Client: My target is the coenzyme PQQ biosynthesis protein PqqD from Kitasatospora: MGGAWGTADGPWVGRGSPAHPIGWRLRTGVRLTEDGACDPPVLLHPEGVLLLNERSAAVLRLCDGSRGAGAITAALSAEFAEVAAEQVLAFLAGIAEQGLIEGVCLGERGGG

The starting design is a 70-residue minibinder: MSEFEYYMKLFQEVAEKDPEKALEIIEKLLEIREYMPFGPPYRFNKKNIKYFLYFIFYVRKYRKIKKLLQ

Predicted starting complex, target first:
């Protein structure tokens, strides 16, 4: 087995790769609400509330631990026109930076 | 400061005292969000959370009015 850290991009480990696929999920204590036709979608968390729009809510709805950014982008493209993977990645990175979503390894579900 | 943040600050100045102006600003806020693909989400923290409650109240009011006019 070669050297330690060499092929993985350090700052982008949450992005996922074919060898270490990452699925996105909401962290514990974070809840997406899309109640009622009159209410805007929001992400509730212990430090406050994050207002969302229709597309950002759709991204977070798909964050259930089973999908990486590519799968999320593909699912959104079935619902919305002109979905750019780069925009989805930037949005996910921003939400992760706020501590509201986390990456989990696909294919290794905890505790079975 | 983004256009959404600008109008959100205006909304917070009138939310408690000018319902007609509050509704006008809510219409603008919703129009801005409708055209944003993944625009930056707006955060309410513990210091301004009461304006989230006013925001929801006026969004509900606006959308009920709009539905009745259709």
């Amino acid at each position: 087995m070669g050297g330690a850290w060499g092929t993985a991009d350090g700052p982008w480990v949450g992005r996922g790769s074919p060898a270490h696929p990452i699925g996105w999920r909401l962290r514990t204590g974070v809840r997406l609400t899309e109640d009622g036709a009159c209410d805007p979608p929001v992400l509730l968390h212990p430090e406050g509330v994050l207002l969302l729009n229709e597309r950002s809510a759709a991204v977070l709805r798909l964050c259930d631990g089973s999908r990486g950014a590519g799968a999320i982008t593909a699912a959104l493209s079935a619902e919305f026109a002109e979905v750019a993977a780069e925009q989805v990645l930037a949005f996910l990175a921003g939400i992760a930076e706020q501590g509201l979503i986390e990456g989990v390894c696909l294919g290794e579900r905890g505790g079975g | 400061m983004s256009e959404f943040e600008y109008y959100m600050k205006l909304f917070q100045e009138v939310a408690e005292k000018d319902p007609e102006k509050a509704l006008e600003i809510i219409e603008k806020l919703l129009e801005i969000r409708e055209y944003m693909p993944f625009g930056p989400p707006y955060r309410f923290n513990k210091k301004n959370i009461k304006y989230f409650l006013y925001f929801i109240f006026y969004v509900r009011k606006y959308r009920k009015i709009k539905k009745l006019l259709q």

How does it sit?

Consultant: The binder's strand pairs with a target strand, Tyr42 and Phe44 making backbone hydrogen bonds to target Leu51 and Val49. The preceding loop sets Phe38 among the target's helices. The binder's third helix covers target Pro40, Val42 and Val49, and its Arg60 forms a salt bridge with target Asp39. These structures, and every gain, loss or tie in binding, are computed rather than measured.

Client: Strand residue Tyr42 also rests against target Leu51. Would you rate tyrosine 42 to leucine positive, negative or null for affinity?

Consultant: Strongly negative, by prediction. No reliable bound arrangement emerges. Leucine can make the same backbone bond, so the aromatic side chain probably supplies something more, perhaps support for the strand.

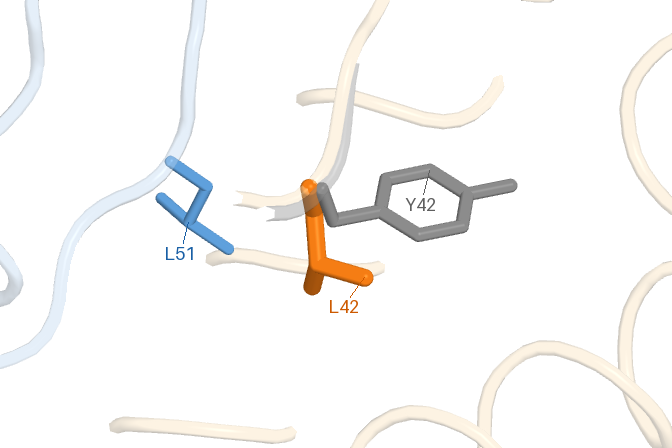
Tyrosine 42 to leucine beside target Leu51, with the old side chain gray, the new one orange and the target blue. In every panel, a dashed line is a polar contact in that particular model; the discussion ignores those that don't recur across predictions.

Client: Loop residue Phe38 contacts target Arg55, Ser56, Val59, Leu76, Gln87, Val88 and Phe91, while third-helix Phe52 covers target Val42 and Val49. Can I order phenylalanine 38 to tryptophan with phenylalanine 52 to tyrosine without losing binding?

Consultant: Yes, predicted binding holds steady, though neither mutation is kept. Trp38 touches fewer residues but hydrogen-bonds to target Gln87, and Tyr52 retains both valines. Together, these aromatic replacements seem tolerated.

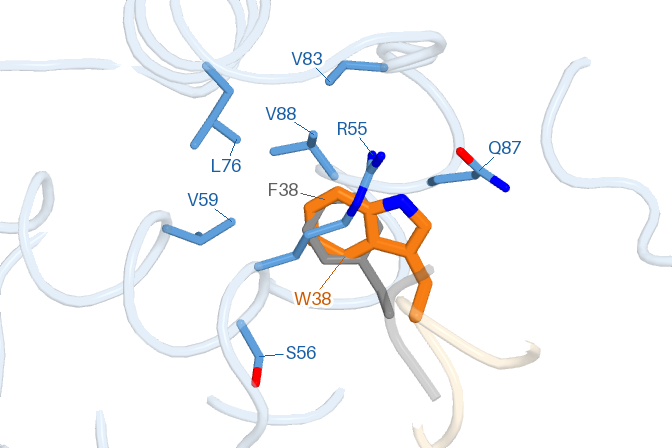
Phenylalanine 38 to tryptophan among target Arg55, Val59, Gln87 and Val88.

Client: Loop residue Pro37 grazes target Asn53, Arg55 and Gln87, and third-helix Phe55 lies on target Pro40 and Leu51. With proline 37 to tyrosine and phenylalanine 55 to valine, would the binder hold more firmly?

Consultant: No, far less firmly in the prediction, with no convincing placement. Valine may leave a hydrophobic gap, but this pair alone cannot assign blame.

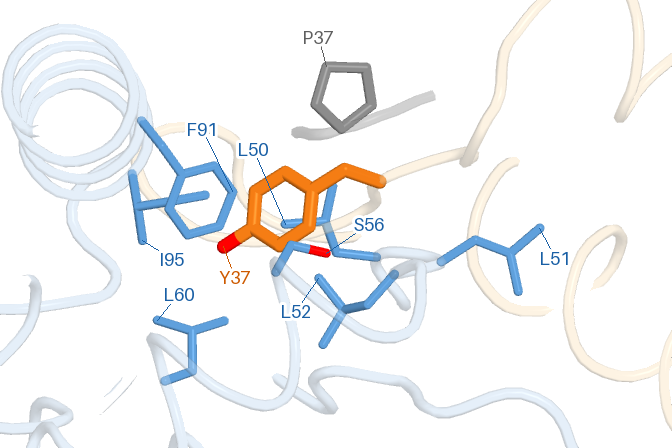
Proline 37 to tyrosine, overlaid on the earlier pose, with target Leu50, Leu51, Leu52 and Phe91.

Client: Is proline 37 to tyrosine alone, at that lightly touching position, an improvement?

Consultant: No, modelled binding is neither better nor worse, so the starting design stays. Tyr37 leans on target Arg55 and Gln87, while binder Val59 leaves target Pro40. This points to Val55 as the likely trouble in the double mutant.

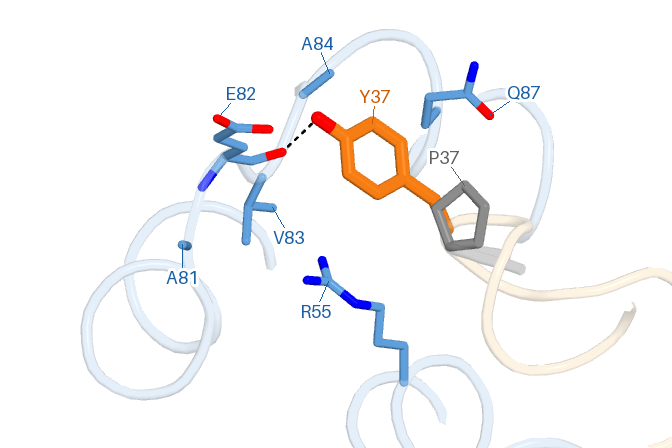
Proline 37 to tyrosine near target Arg55 and Gln87.

Client: Loop residue Met36 bonds through its backbone to target Asn53, and strand residue Pro41 touches target Leu50. For methionine 36 to alanine with proline 41 to phenylalanine, is binding stronger or weaker?

Consultant: Stronger, as computed, making this the best design so far. Ala36 keeps the backbone bond. Phe41 meets target Leu52 and Asn53 and pairs its backbone with target Leu51, while binder Gly39 gains a bond to target Ser56. Proline lacks an amide hydrogen, so replacing it plausibly extends the strand pairing, though neither mutation can be credited separately. Both carry forward.

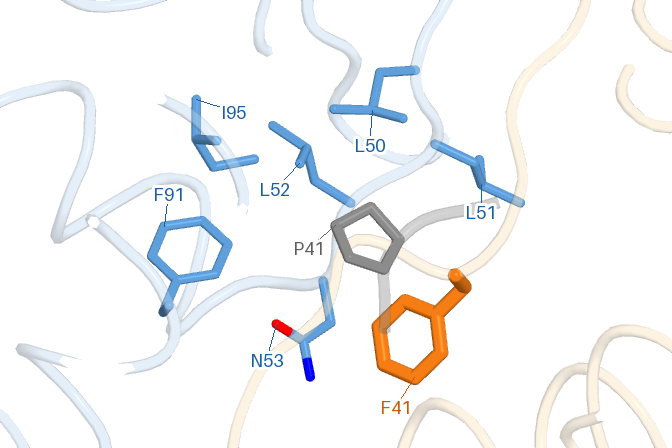
Proline 41 to phenylalanine beside target Leu50, Leu51, Leu52 and Asn53.

Client: Given that backbone bond from the loop to target Ser56, how do you rate glycine 39 to lysine?

Consultant: Negative for predicted affinity. Lys39 keeps the bond and binder Phe38 even adds target Val83, so contacts don't explain it. The loop may need a backbone shape that glycine adopts more easily.

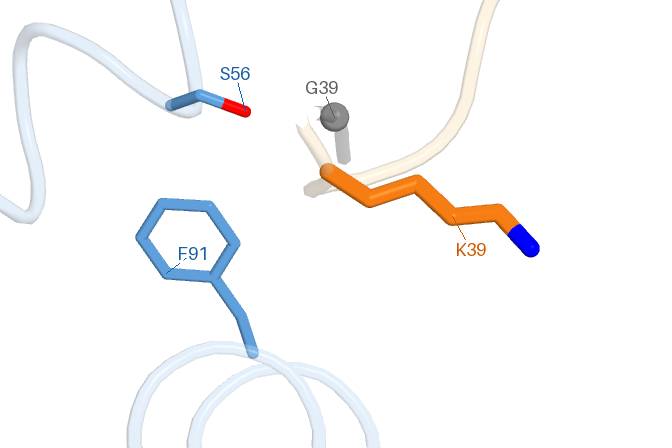
Glycine 39 to lysine near target Ser56 and Phe91.

Client: Binder Phe38 sits in its pocket between helices, and binder Pro40 lies against target Leu50, Phe91 and Ile95. Can I safely order phenylalanine 38 to arginine with proline 40 to isoleucine?

Consultant: No, binding is expected to drop sharply. The binder shifts: Arg38 reaches target Gly94, Glu97 and Gln98, forming a salt bridge with the glutamate. Ile40 now pairs with target Leu51 and Tyr42 with target Val49, and the loop loses its bonds to target Asn53 and Ser56. A charge probably suits the greasy pocket poorly, but either mutation could drive the slip.

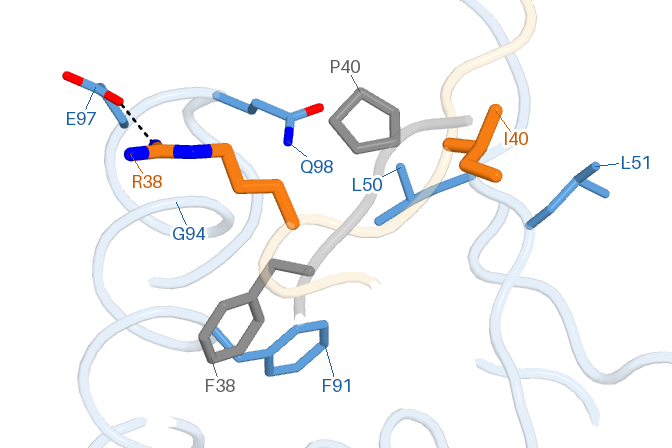
Phenylalanine 38 to arginine and proline 40 to isoleucine, with the old binder overlaid on the new pose, near target Leu51, Gly94, Glu97 and Gln98.

Client: Phe38 currently touches target Arg55, Val59, Leu76, Gln87, Val88 and Phe91. Would phenylalanine 38 to threonine give a firmer hold?

Consultant: No, a looser one is predicted. Thr38 reaches only target Phe91, and is presumably too short to fill the pocket.

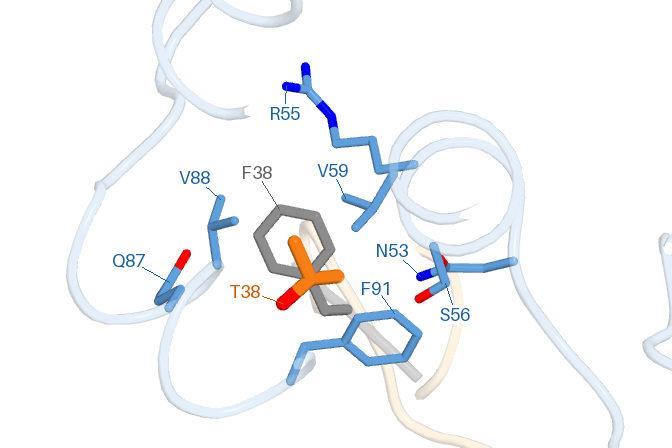
Phenylalanine 38 to threonine among target Arg55, Val59, Val88 and Phe91.

Client: Back at the loop's bond to target Ser56, does glycine 39 to valine improve binding?

Consultant: No, it is a computed regression. Val39 loses the bond and only brushes that serine. Since lysine also does worse, this turn seems to prefer having no side chain.

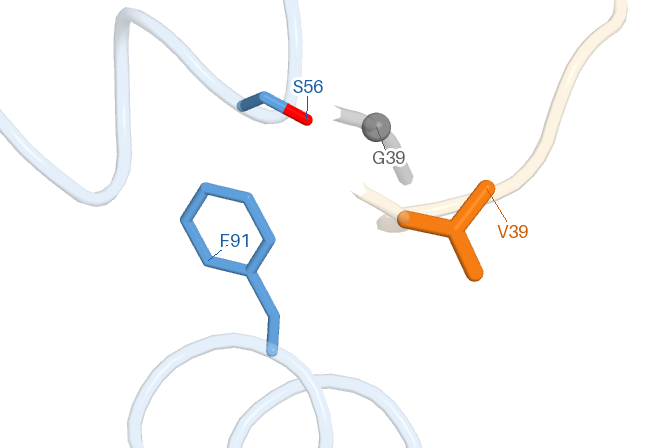
Glycine 39 to valine near target Ser56 and Phe91.

Client: Stronger or weaker for phenylalanine 55 to asparagine, where the third helix covers target Pro40 and Leu51?

Consultant: Much weaker, by prediction, and without a dependable complex. As the mutant containing Val55 also suggests, this patch probably needs a large hydrophobic side chain.

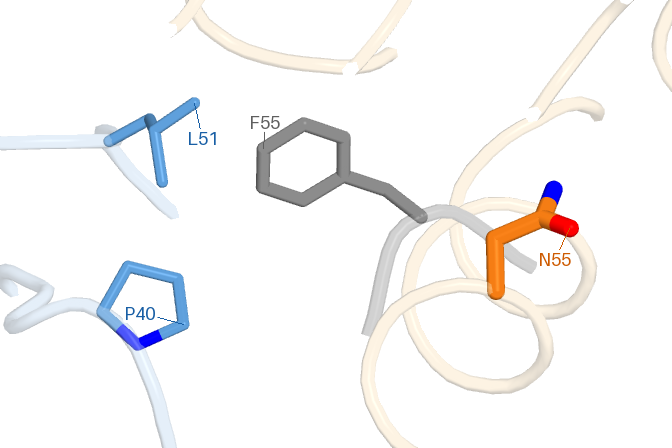
Phenylalanine 55 to asparagine, overlaid on the earlier pose, with target Pro40 and Leu51.

Client: In the binder's first helix, Phe4 presses on target Leu51 and Met8 skims it. How do you rate phenylalanine 4 to lysine with methionine 8 to asparagine?

Consultant: Heavily negative for expected affinity, with no trustworthy docking. Polar replacements may spoil the cover over that leucine or the binder's own core; their separate effects are unknown.

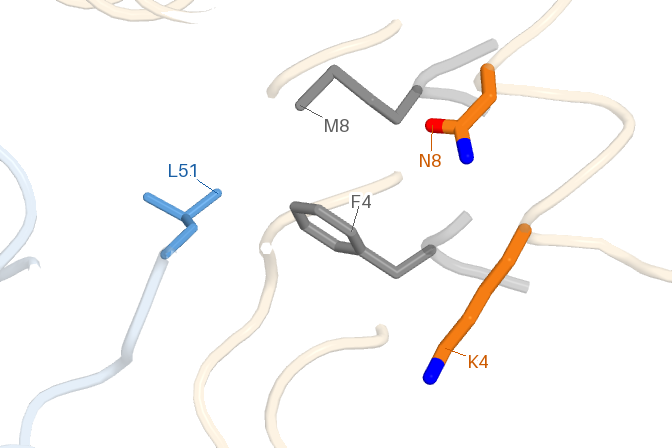
Phenylalanine 4 to lysine and methionine 8 to asparagine, overlaid on the earlier pose, with target Leu51.

Client: Strand residue Phe44 pairs with target Val49 and touches target Leu51. Can I order phenylalanine 44 to aspartate without worry?

Consultant: No, predicted binding falls steeply, and the binder's placement becomes uncertain. Aspartate is a poor strand former, and its charge is probably costly in these nonpolar surroundings.

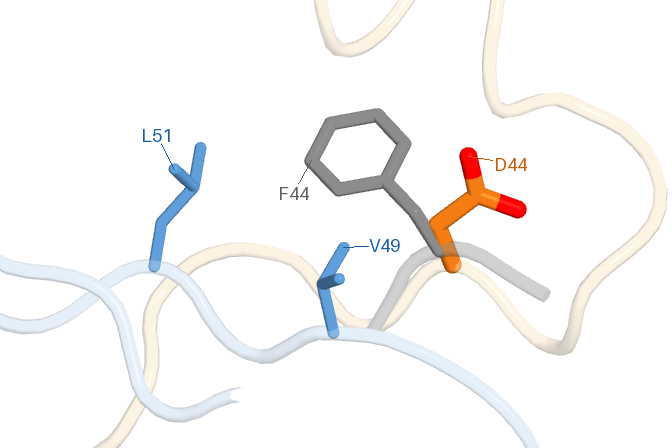
Phenylalanine 44 to aspartate beside target Val49 and Leu51.

Client: Would phenylalanine 38 to histidine, in the pocket lined by target Val59, Leu76, Val88 and Phe91, grip more firmly?

Consultant: No, less firmly, as modelled. His38 retains only target Arg55. A ring alone apparently isn't enough: histidine is smaller and more polar than phenylalanine or tryptophan.

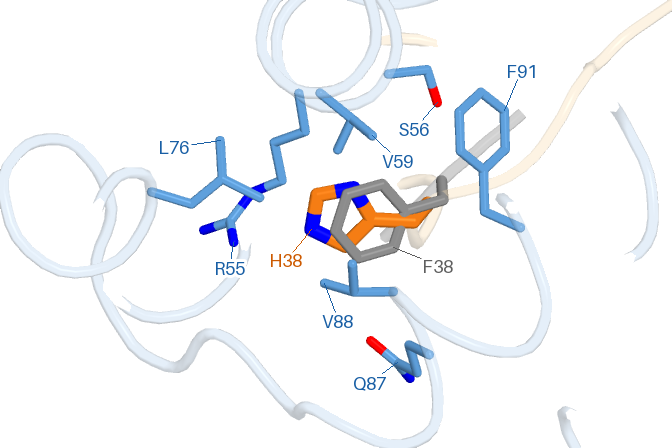
Phenylalanine 38 to histidine among target Arg55, Val59, Leu76 and Phe91.

Client: Strand residue Arg43 forms a salt bridge with target Glu47 and lies along target Leu50. Is arginine 43 to valine an improvement?

Consultant: No, predicted binding is about level, and the mutation is not kept. Val43 preserves the leucine contact, suggesting the salt bridge is dispensable.

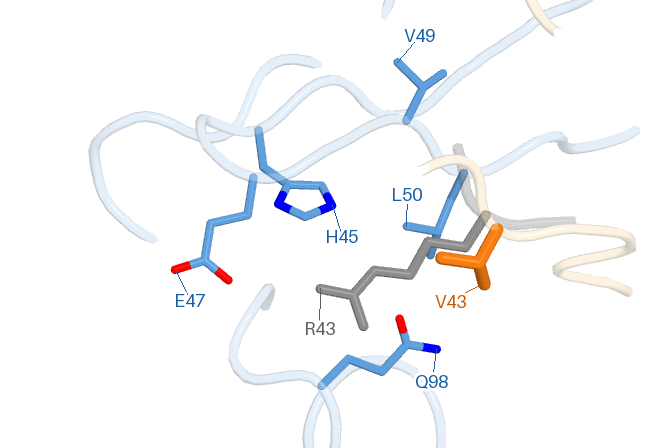
Arginine 43 to valine near target Glu47 and Leu50.

Client: And arginine 43 to asparagine, starting from those same contacts: stronger or weaker?

Consultant: Stronger in the prediction, so it joins the best design so far. Asn43 still touches target Leu50 and hydrogen-bonds to target His45. Binder Arg63 gains packing against target Cys38, while Tyr42 loses its packing against target Leu51. The new hydrogen bond, which valine's side chain cannot make, may explain the gain.

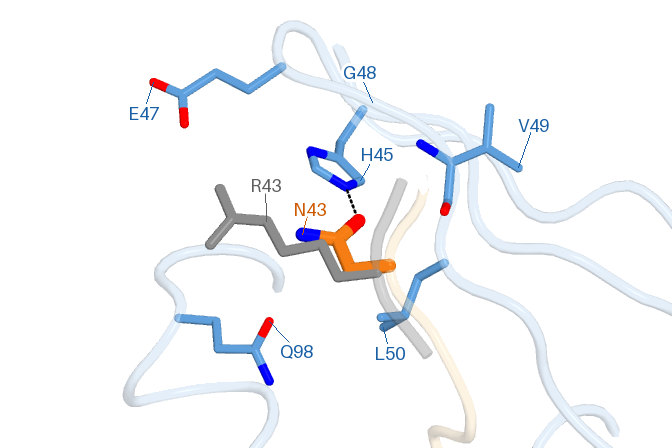
Arginine 43 to asparagine near target His45, Glu47 and Leu50.

Client: In this design, Phe44's contact is its backbone pairing with target Val49. How do you rate phenylalanine 44 to leucine?

Consultant: Strongly negative for computed affinity. Leu44 keeps the pairing and touches target Leu51, and binder Asn43 and Lys46 gain bonds to target Gln98 and Glu47. However, binder Arg33, Gly39 and Ile49 lose contacts with target Leu52, Ser56 and Val49, respectively. With aspartate also faring badly, the aromatic ring may brace the wider interface.

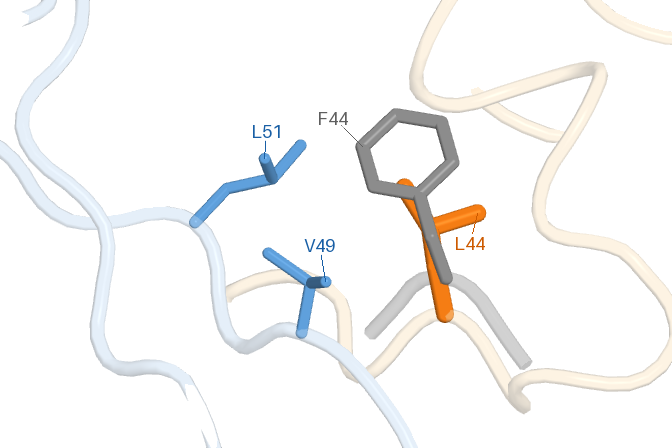
Phenylalanine 44 to leucine beside target Val49 and Leu51.

Client: Arg33, in the binder's second helix, hydrogen-bonds to the backbone of target Leu52, and both touches and makes a backbone bond to target Asn53. Can I order arginine 33 to methionine without losing binding?

Consultant: Yes, binding is expected to improve, and this becomes the best design so far. Met33 keeps the bond to target Asn53 and settles against target Pro40 and Leu51. Binder Pro37 gains a backbone bond to target Arg55, Phe41 adds packing against target Leu51, and Ile56 trades target Pro40 for Asp39. A flexible nonpolar chain probably suits this hydrophobic patch better than a charged one.

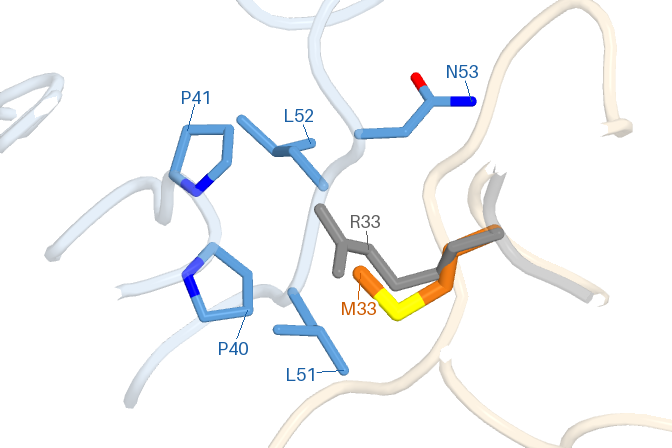
Arginine 33 to methionine near target Pro40, Leu51, Leu52 and Asn53.

Client: The binder's own Pro40, in the loop, contacts target Leu50, Phe91 and Ile95. Would proline 40 to valine hold on more firmly?

Consultant: No, less firmly, by prediction. Val40 keeps only target Leu50, and Pro37 loses its bond to target Arg55. Proline's ring likely both fits this surface and steadies the loop.

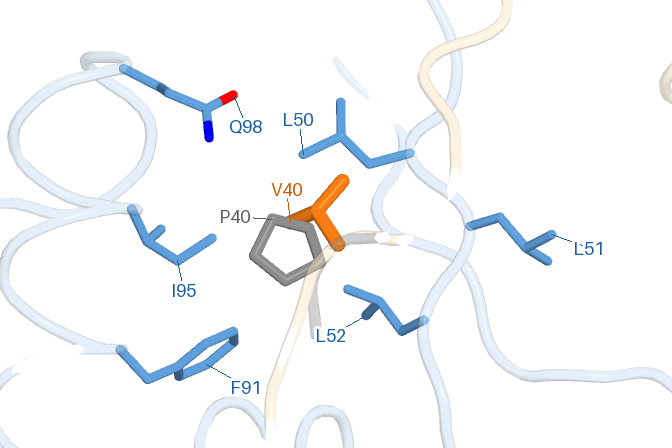
Proline 40 to valine near target Leu50, Phe91 and Ile95.

Client: Which design is best overall?

Consultant: The one combining arginine 33 to methionine, methionine 36 to alanine, proline 41 to phenylalanine and arginine 43 to asparagine: MSEFEYYMKLFQEVAEKDPEKALEIIEKLLEIMEYAPFGPFYNFNKKNIKYFLYFIFYVRKYRKIKKLLQ

It is predicted to bind far better than the start, with a confidently modelled interface.

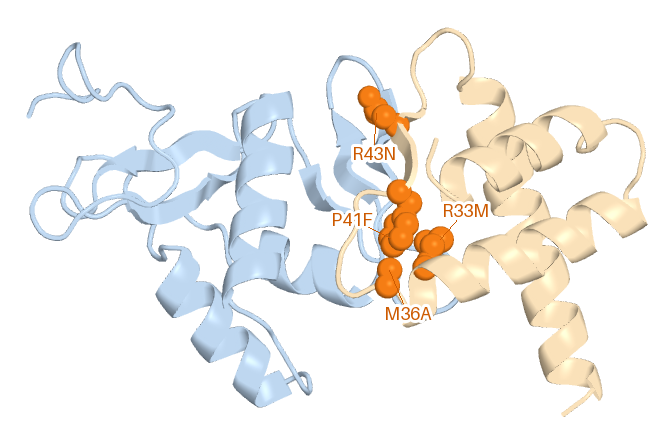
The final complex, with the target pale blue, the binder pale orange and the mutated side chains as orange spheres.

Client: So what does this target want from a binder?

Consultant: The predictions favor a strand, binder positions 41 to 44, paired with target Val49 and Leu51. They prefer aromatic Tyr42 and Phe44 there, with a short polar Asn43 reaching target His45; Phe41, introduced alongside Ala36, adds to the pairing. The patch around target Pro40 and Leu51 suits hydrophobic cover from binder Met33, Phe55 and probably Phe4. The binder's loop does best with a large aromatic at 38 for the pocket between helices, followed by glycine and proline, while position 37 is more forgiving.

They disfavor small or polar residues at binder positions 38 and 55, side chains at 39, valine at 40 and aspartate at 44. Even hydrophobic leucine is a poor predicted substitute for the rings at 42 and 44.